A binder for this site faced a mixed chemical problem: a surface made largely of β-strands, where greasy side chains lay among charged ones and backbone groups offered hydrogen bonds. The target was the Endospore appendages core domain-containing protein of the Bacillus cereus group, and the binder was a 65-residue minibinder. All structures and binding outcomes here were predicted by a model, and none was measured.

Target sequence: MTIKNCKPKAPCLAFPCDIPTPCPPPPPPSPSPVCEVICNEICGNILLNDHVATLEIWKGKISEKTTITISLFNSSTNNGSIRVMVTENTRGPTEFTVPPGNTVSATVNDAKSVIIFREGTSILKGTFCLKVCFAFSCGNKNF

Starting binder sequence: QSFYHSGNLSSLERAAKRVSPELAGKFESFVREVESALNDEFNYQKAQDIIQAFIAKLIKAKRAQ

Modelled complex:
Amino acid sequence: MTIKNCKPKAPCLAFPCDIPTPCPPPPPPSPSPVCEVICNEICGNILLNDHVATLEIWKGKISEKTTITISLFNSSTNNGSIRVMVTENTRGPTEFTVPPGNTVSATVNDAKSVIIFREGTSILKGTFCLKVCFAFSCGNKNF
Amino acid sequence: QSFYHSGNLSSLERAAKRVSPELAGKFESFVREVESALNDEFNYQKAQDIIQAFIAKLIKAKRAQ
Repeated sequence: MTIKNCKPKAPCLAFPCDIPTPCPPPPPPSPSPVCEVICNEICGNILLNDHVATLEIWKGKISEKTTITISLFNSSTNNGSIRVMVTENTRGPTEFTVPPGNTVSATVNDAKSVIIFREGTSILKGTFCLKVCFAFSCGNKNF
Repeated sequence: QSFYHSGNLSSLERAAKRVSPELAGKFESFVREVESALNDEFNYQKAQDIIQAFIAKLIKAKRAQ
């Protein structure tokens, strides 16, 4: 089986026509999905201290696959970093660290929860925004 | 001073109006519950629970069509 040098389709410009080995058919174009995307967003303050050194800031409770974007700002006056863990249904978690004075964001498909951790023992102040989206009316219409 | 904020819920309202007159009729009170959890109780986890419960009802209503 030696169909390695297929040619794109070209008009026949001479007689006899050159008829090369046919290219494999292109993959069919993906159908355009007809989806309604529903999103909500909550932003809030973060205070991590000896009482609350770990905080679950979101836990998914709906059956639909959820895509999240978490953005976390660690105040420039803090003396430690904040670690963020986004758990997923089928893969190992996504983790990242936010140093003082920085904002770090991540978008995670199929997310289950967002948990943040204080690094070190100082009081840490910050803010987060969490946007949560899912596809609501995907698929074929019967009408 | 609290910095809890619920973003735009218009996509959820549109979906409710399309799928369930019952849920669409409850949308205004749902928003007030979310805002109260955020601004009166400073409890964003409760606000998230209220939002997710409304979404679960919406998904159930769509599946019943």

At the start, the binder's short strand lay beside the target's Glu41, its first helix covered the target's Ile38 and Phe136, and its third helix ran past the target's Ile57, Trp58, Ile62 and Phe134.

The first candidate carried Ser6→Lys in the binder's strand, and predicted binding was unchanged. Serine had only grazed the target's Glu41, and lysine grazed Glu41 and Cys43 without forming a salt bridge. The starting design was kept.

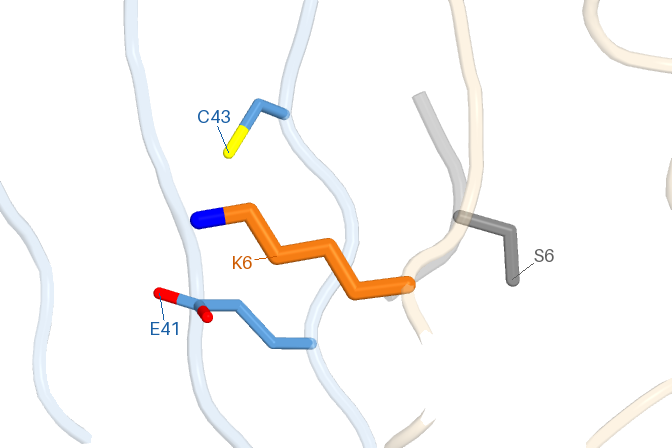
Ser6→Lys (old side chain gray, new orange) near the target's Glu41 and Cys43 (blue), with the old binder laid onto the new pose. Here and below, any dashes link polar atoms that lie close in one sampled model; the text goes by what most predictions agree on, which may be fewer bonds.

Leu38→Met, Gln48→Ile and Ile59→Gln together were strongly disfavored by the calculation. Methionine, like leucine, only brushed the target. Ile48 rested against the target's Ile42 and Trp58 but could not make glutamine's hydrogen bond to the Ile57 backbone. Polar Gln59 loosened the contact with the target's Glu64 and Phe136, possibly leaving that ring poorly covered.

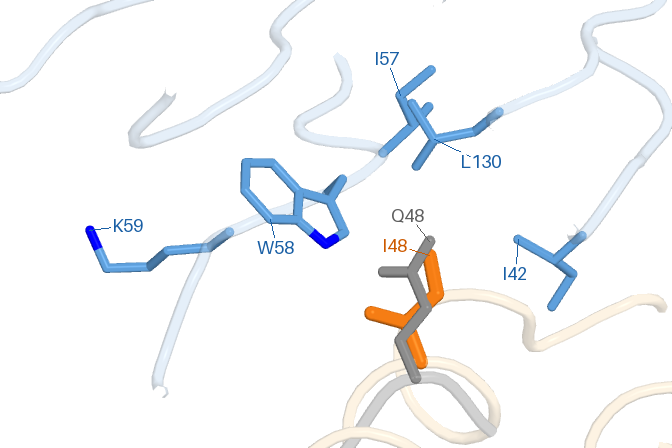
Gln48→Ile with the target's Ile42, Ile57 and Trp58.

Ile59→Leu, in the third helix, was predicted to be harmless but brought no gain and was not kept. Leucine lay against the target's Glu64 and Phe136 as isoleucine had, suggesting that either hydrocarbon shape suited this spot.

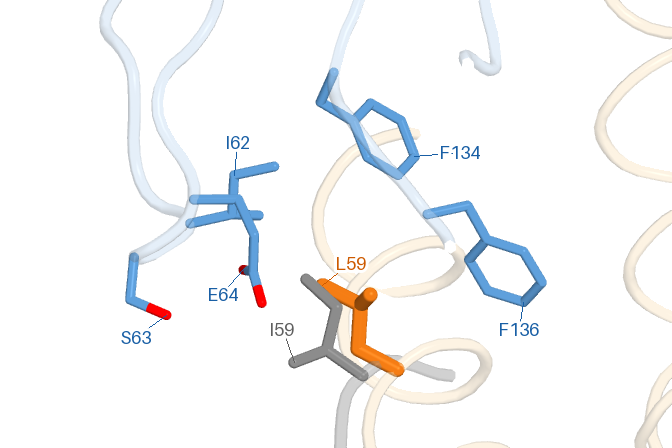
Ile59→Leu beside the target's Glu64 and Phe136.

With Ser6→Pro, predicted binding was stronger, and this became the best design so far. Proline made no steady target contact, but the binder's Asn8 gained a hydrogen bond to the backbone of the target's Glu41. Proline restricts backbone rotation and may have helped position the strand, though the contacts did not establish that.

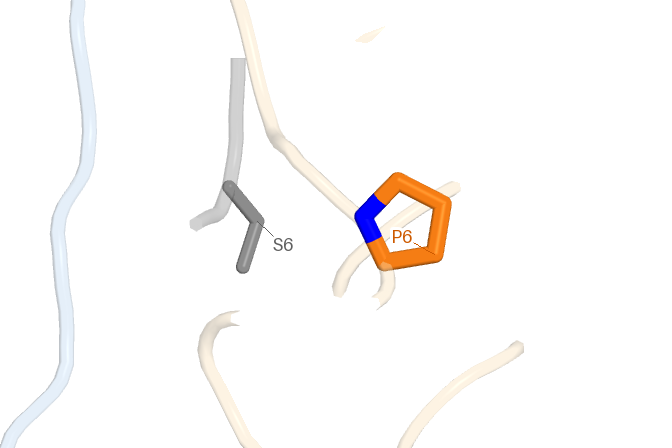
Ser6→Pro, with the old binder laid onto the new pose and no target residue near enough to draw.

The next candidate combined Tyr4→Asp, Gly7→Val and Leu12→Ile. Predicted binding improved, and all three were carried forward. Position 4 stayed clear of the target, Val7 brushed its Glu41 and Ile42, and Ile12 took over leucine's contact with its Ile38. The binder's Pro6 and Asn8 now paired backbone to backbone with the target's Cys43 and Glu41. Valine prefers strands, so it may have encouraged this pairing, but no mutation could be credited alone.

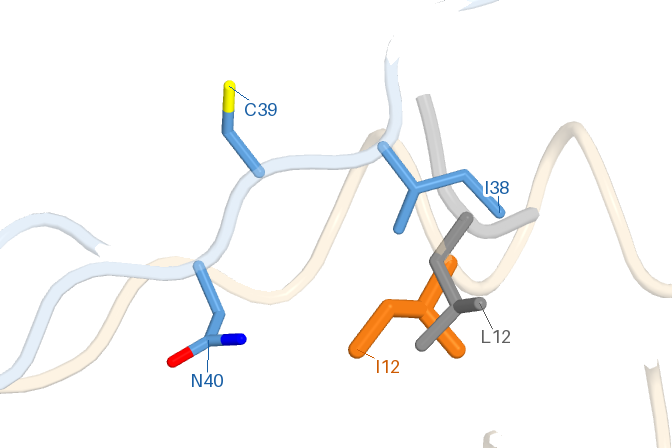
Leu12→Ile near the target's Ile38, Cys39 and Asn40.

Phe42→Gln, Gln45→Ile, Gln52→Asn and Ile55→Thr were expected to hurt as a set. Loop position 42 lost touch with the target's Asn45. Ile45 still met the target's Trp58 but gave up hydrogen bonds to the Trp58 and Lys59 backbone, while the shorter Asn52 lost those to Lys59 and Lys61. Thr55 kept the target's Phe134 but not Ile62. The helix appeared to lose both polar anchoring and nonpolar cover.

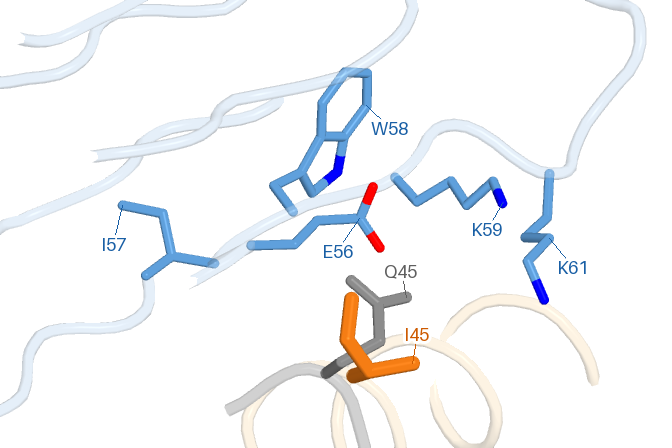
Gln45→Ile with the target's Trp58 and Lys59.

Predicted binding was weaker with Asp49→Trp, Ile59→Trp and Lys62→Phe. Trp49 leaned on the target's Lys61 where aspartate had formed a salt bridge. Trp59 kept the target's Phe136 but traded Glu64 for Ser137, and Phe62 shifted from Phe136 to Cys35. The large rings found contacts, yet these apparently did not replace what was lost.

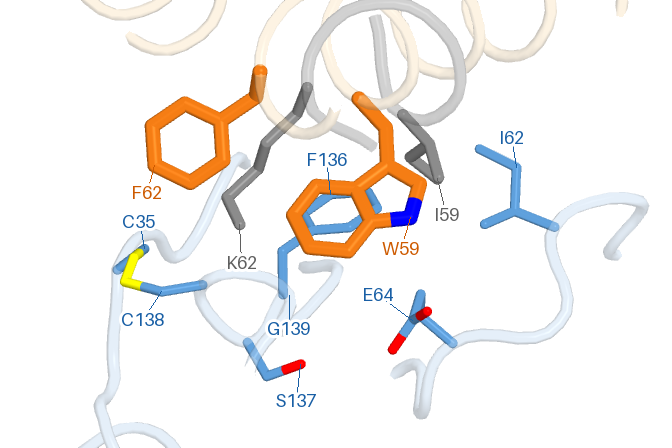
Ile59→Trp and Lys62→Phe near the target's Cys35, Glu64, Phe136 and Ser137.

Gln45→Trp, Ala47→Trp and Gln52→Asp sharply reduced predicted binding. Trp47 reached the target's nonpolar Ile42, Phe128 and Leu130, where alanine had only skimmed Ile42. However, Trp45 and Asp52 hardly met the target, and both glutamines' hydrogen bonds to its backbone disappeared. Aspartate is shorter and normally cannot donate a hydrogen bond, which may explain part of the loss.

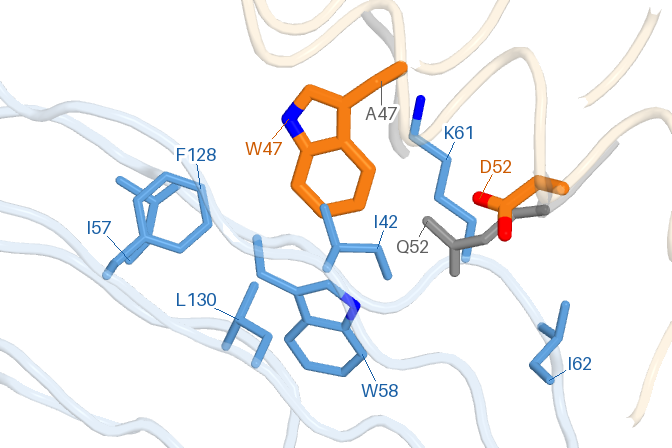
Gln52→Asp and Ala47→Trp with the target's Ile42, Lys61, Phe128 and Leu130.

Pro6→Lys left predicted binding unchanged, so proline stayed. Lysine preserved the backbone bond to the target's Cys43 and added side-chain contact with it. In this background, the strand pairing did not need proline.

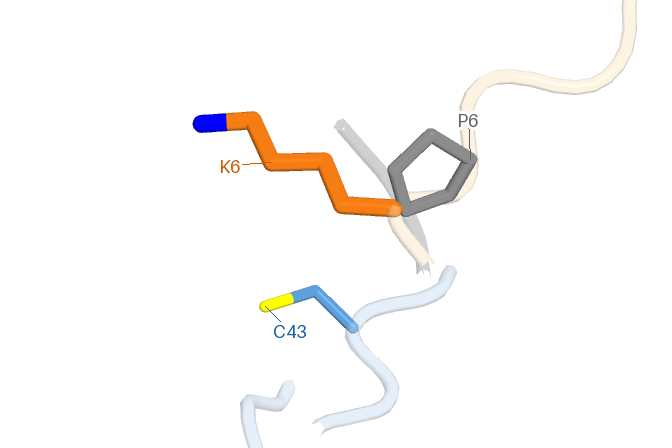
Pro6→Lys beside the target's Cys43.

Tyr44→Val, Gln52→Arg and Ile59→Ser were predicted to be very harmful. The model could not place this binder with confidence, so its new contacts were unknown. Tyr44 had spanned the target's Gly44, Asn45, Leu55, Ile57 and Phe128, and valine was probably too small to do so. The hydrogen bonds of Gln52 and the nonpolar contact of Ile59 were also at stake.

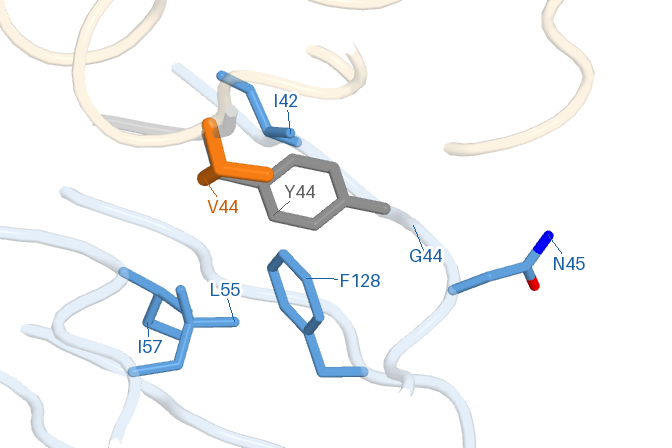
Tyr44→Val, with the variant laid onto the earlier pose, near the target's Asn45, Leu55, Ile57 and Phe128.

For Gln1→Leu, Leu38→Tyr and Asp49→Trp, predicted binding was much weaker. The binder's first residue moved from the target's Phe73 to Asn45 and Thr127. Tyr38 kept the contact with the target's Ile42 and added a hydrogen bond to the Cys43 backbone. Trp49 again removed the salt bridge to the target's Lys61, and the binder's Tyr44 lost its hold on Asn45. Those losses may have outweighed the additions.

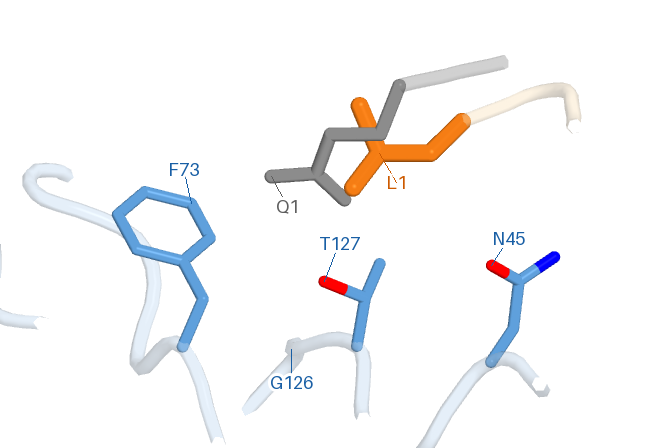
Gln1→Leu near the target's Asn45, Phe73 and Thr127.

The calculation strongly disfavored Tyr44→Phe, Ala47→Val and Gln65→Trp. Phenylalanine retained most of tyrosine's contacts but lost the target's Asn45, including the backbone hydrogen bond. Val47 only skimmed the target's Ile42, like alanine, and position 65 remained free. The missing hydroxyl was a plausible cause, although valine's poorer fit to helices could also have contributed.

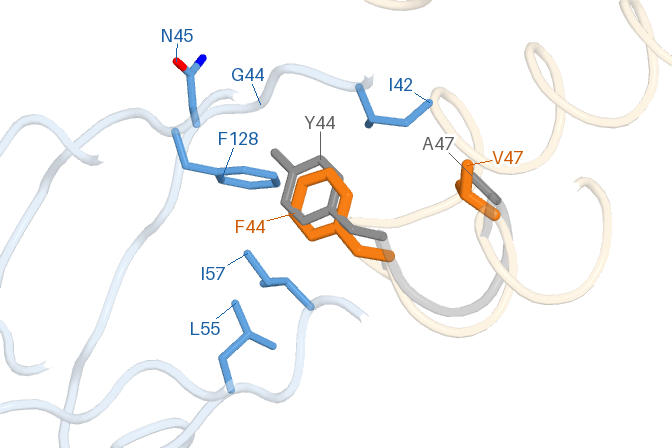
Tyr44→Phe and Ala47→Val with the target's Ile42, Asn45, Ile57 and Phe128.

Asn8→Met, Ile12→Leu and Arg63→Ser were expected to hurt badly. Met8 kept the backbone pairing with the target's Glu41 and added side-chain contact, while Leu12 still covered its Ile38. The clearest loss was the salt bridge to the target's Glu64, which short, neutral Ser63 could not make. The binder's Phe3 also slipped from the target's Gly44 and Thr127.

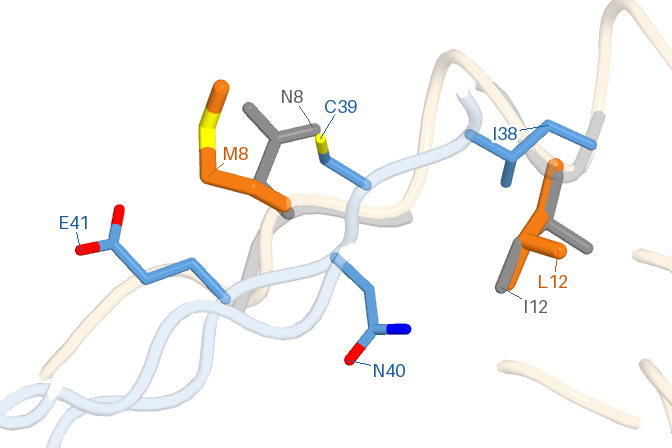
Asn8→Met and Ile12→Leu beside the target's Ile38 and Glu41.

Ser2→Asn, Pro6→Lys, Val19→Ile and Ile55→Val were favored by the calculation, and all four entered the best design so far. Asn2 stayed off the target, Lys6 kept the pairing with its Cys43, and Ile19 covered its Phe136 as valine had. Val55 retained the target's Ile62 and Phe134 and added Ile38, while the binder's Gln52 gained Ile62 and Phe134. The smaller valine may have let the helix settle more snugly, but it was not tested alone.

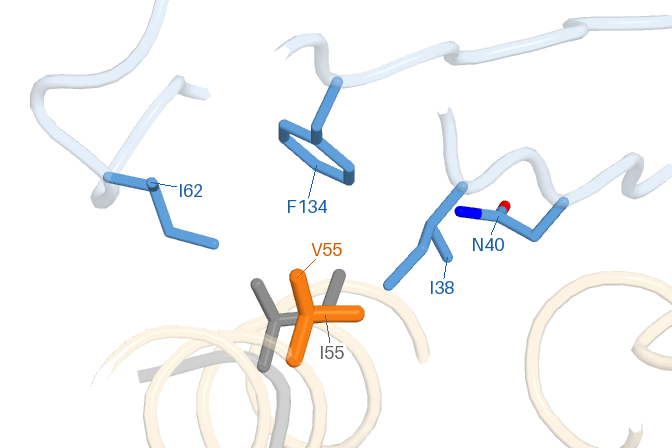
Ile55→Val among the target's Ile38, Ile62 and Phe134.

Asn8→Asp was predicted to be harmless, with no benefit, and asparagine was retained. Aspartate put a negative charge near the target's negative Glu41, yet the backbone pairing survived. That pairing seemed to matter more than the side chain's charge.

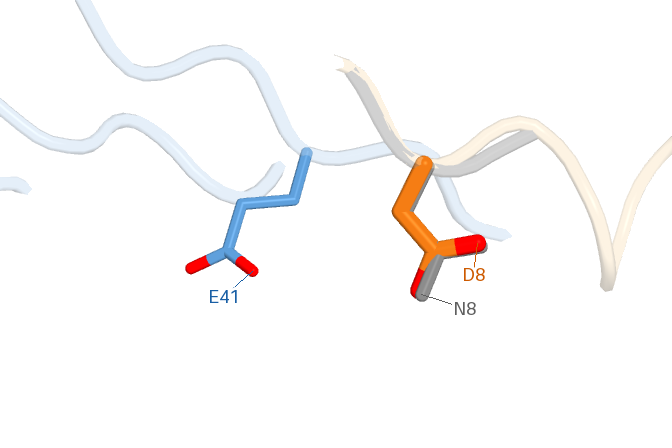
Asn8→Asp next to the target's Glu41.

Predicted binding was unchanged by Lys6→Phe, so lysine stayed. The ring lay against the target's Glu41 and Cys43, and the backbone bond persisted. Covering this partly charged surface apparently earned little.

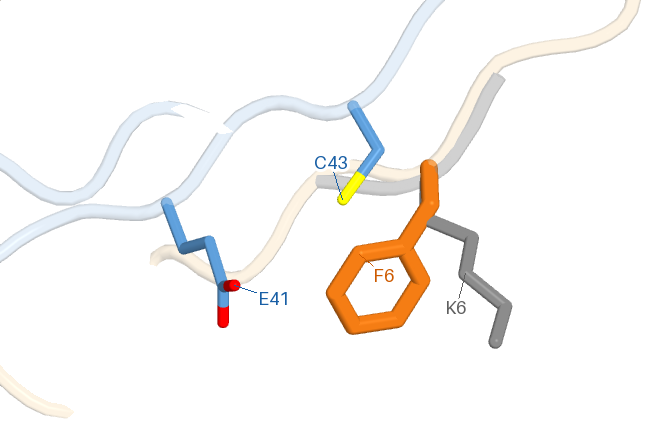
Lys6→Phe with the target's Glu41 and Cys43.

Ser11→Gly, Arg18→Ile, Tyr44→Ala and Gln45→Phe reduced predicted binding. The first helix lost serine's hydrogen bond to the target's Cys39 backbone and arginine's salt bridge to its Glu36. Ala44 only grazed the target's Ile57 and Phe128. Phe45 spread across the target from Glu56 to Lys59 but gave up a hydrogen bond, and its wider contact did not appear to offset the losses.

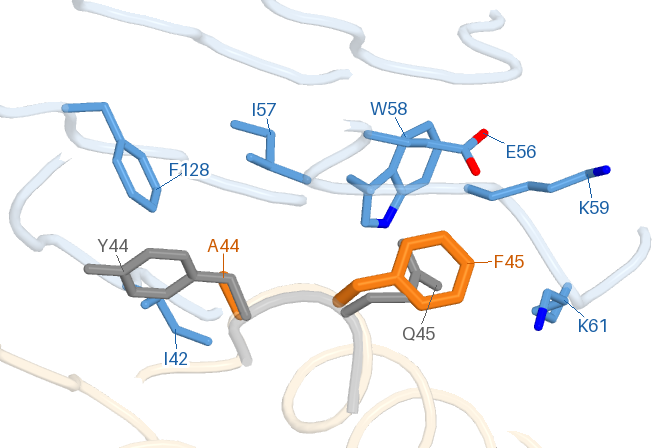
Gln45→Phe and Tyr44→Ala with the target's Ile57, Trp58, Lys59 and Phe128.

With Ile12→Ala, Ala47→Arg, Val55→Gln and Ile59→Ser, predicted binding was far weaker. Ala12 scarcely reached the target's Ile38, and Arg47 found no steady partner. Gln55 kept the target's Phe134 but lost Ile38 and Ile62. Ser59 still touched Phe136 and gained a hydrogen bond to Glu64. Small or polar side chains probably left the target's hydrophobic patch poorly buried.

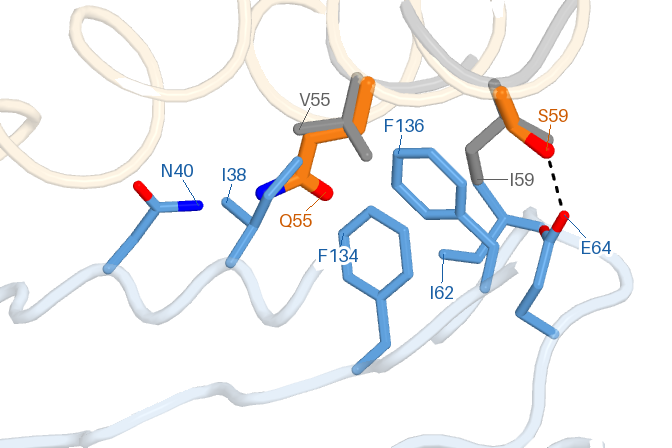
Val55→Gln and Ile59→Ser near the target's Ile38, Ile62, Glu64, Phe134 and Phe136.

The best design overall carried Ser2→Asn, Tyr4→Asp, Ser6→Lys, Gly7→Val, Leu12→Ile, Val19→Ile and Ile55→Val. Its predicted binding was much stronger than that of the start, and its interface was modelled with confidence.

Final binder sequence: QNFDHKVNLSSIERAAKRISPELAGKFESFVREVESALNDEFNYQKAQDIIQAFVAKLIKAKRAQ

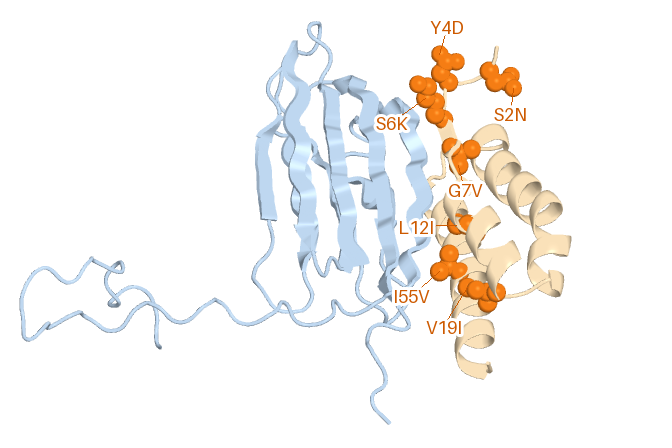
The final complex, with the target pale blue, the binder pale orange and side chains that differ from the start as orange spheres.

The predictions favored a binder whose strand paired with the target's Glu41 and Cys43 through the backbone of positions 8 and 6, both of which tolerated side-chain changes. They favored medium-sized aliphatic residues at binder positions 12, 19, 55 and 59 over the target's Ile38, Ile62, Phe134 and Phe136. At binder position 44 they favored tyrosine, with its ring on the target's Ile57 and Phe128 and a hydrogen bond to Asn45.

The preferred designs also kept the binder's Ser11, Gln45 and Gln52 hydrogen-bonded to the target's backbone, and its Arg18, Asp49 and Arg63 paired with the target's Glu36, Lys61 and Glu64. Most of this evidence came from grouped mutations, so each position's share remained uncertain. Taken together, the predictions argued against trading those polar partners for greasy bulk, replacing Tyr44, or putting small or polar residues over the hydrophobic patch.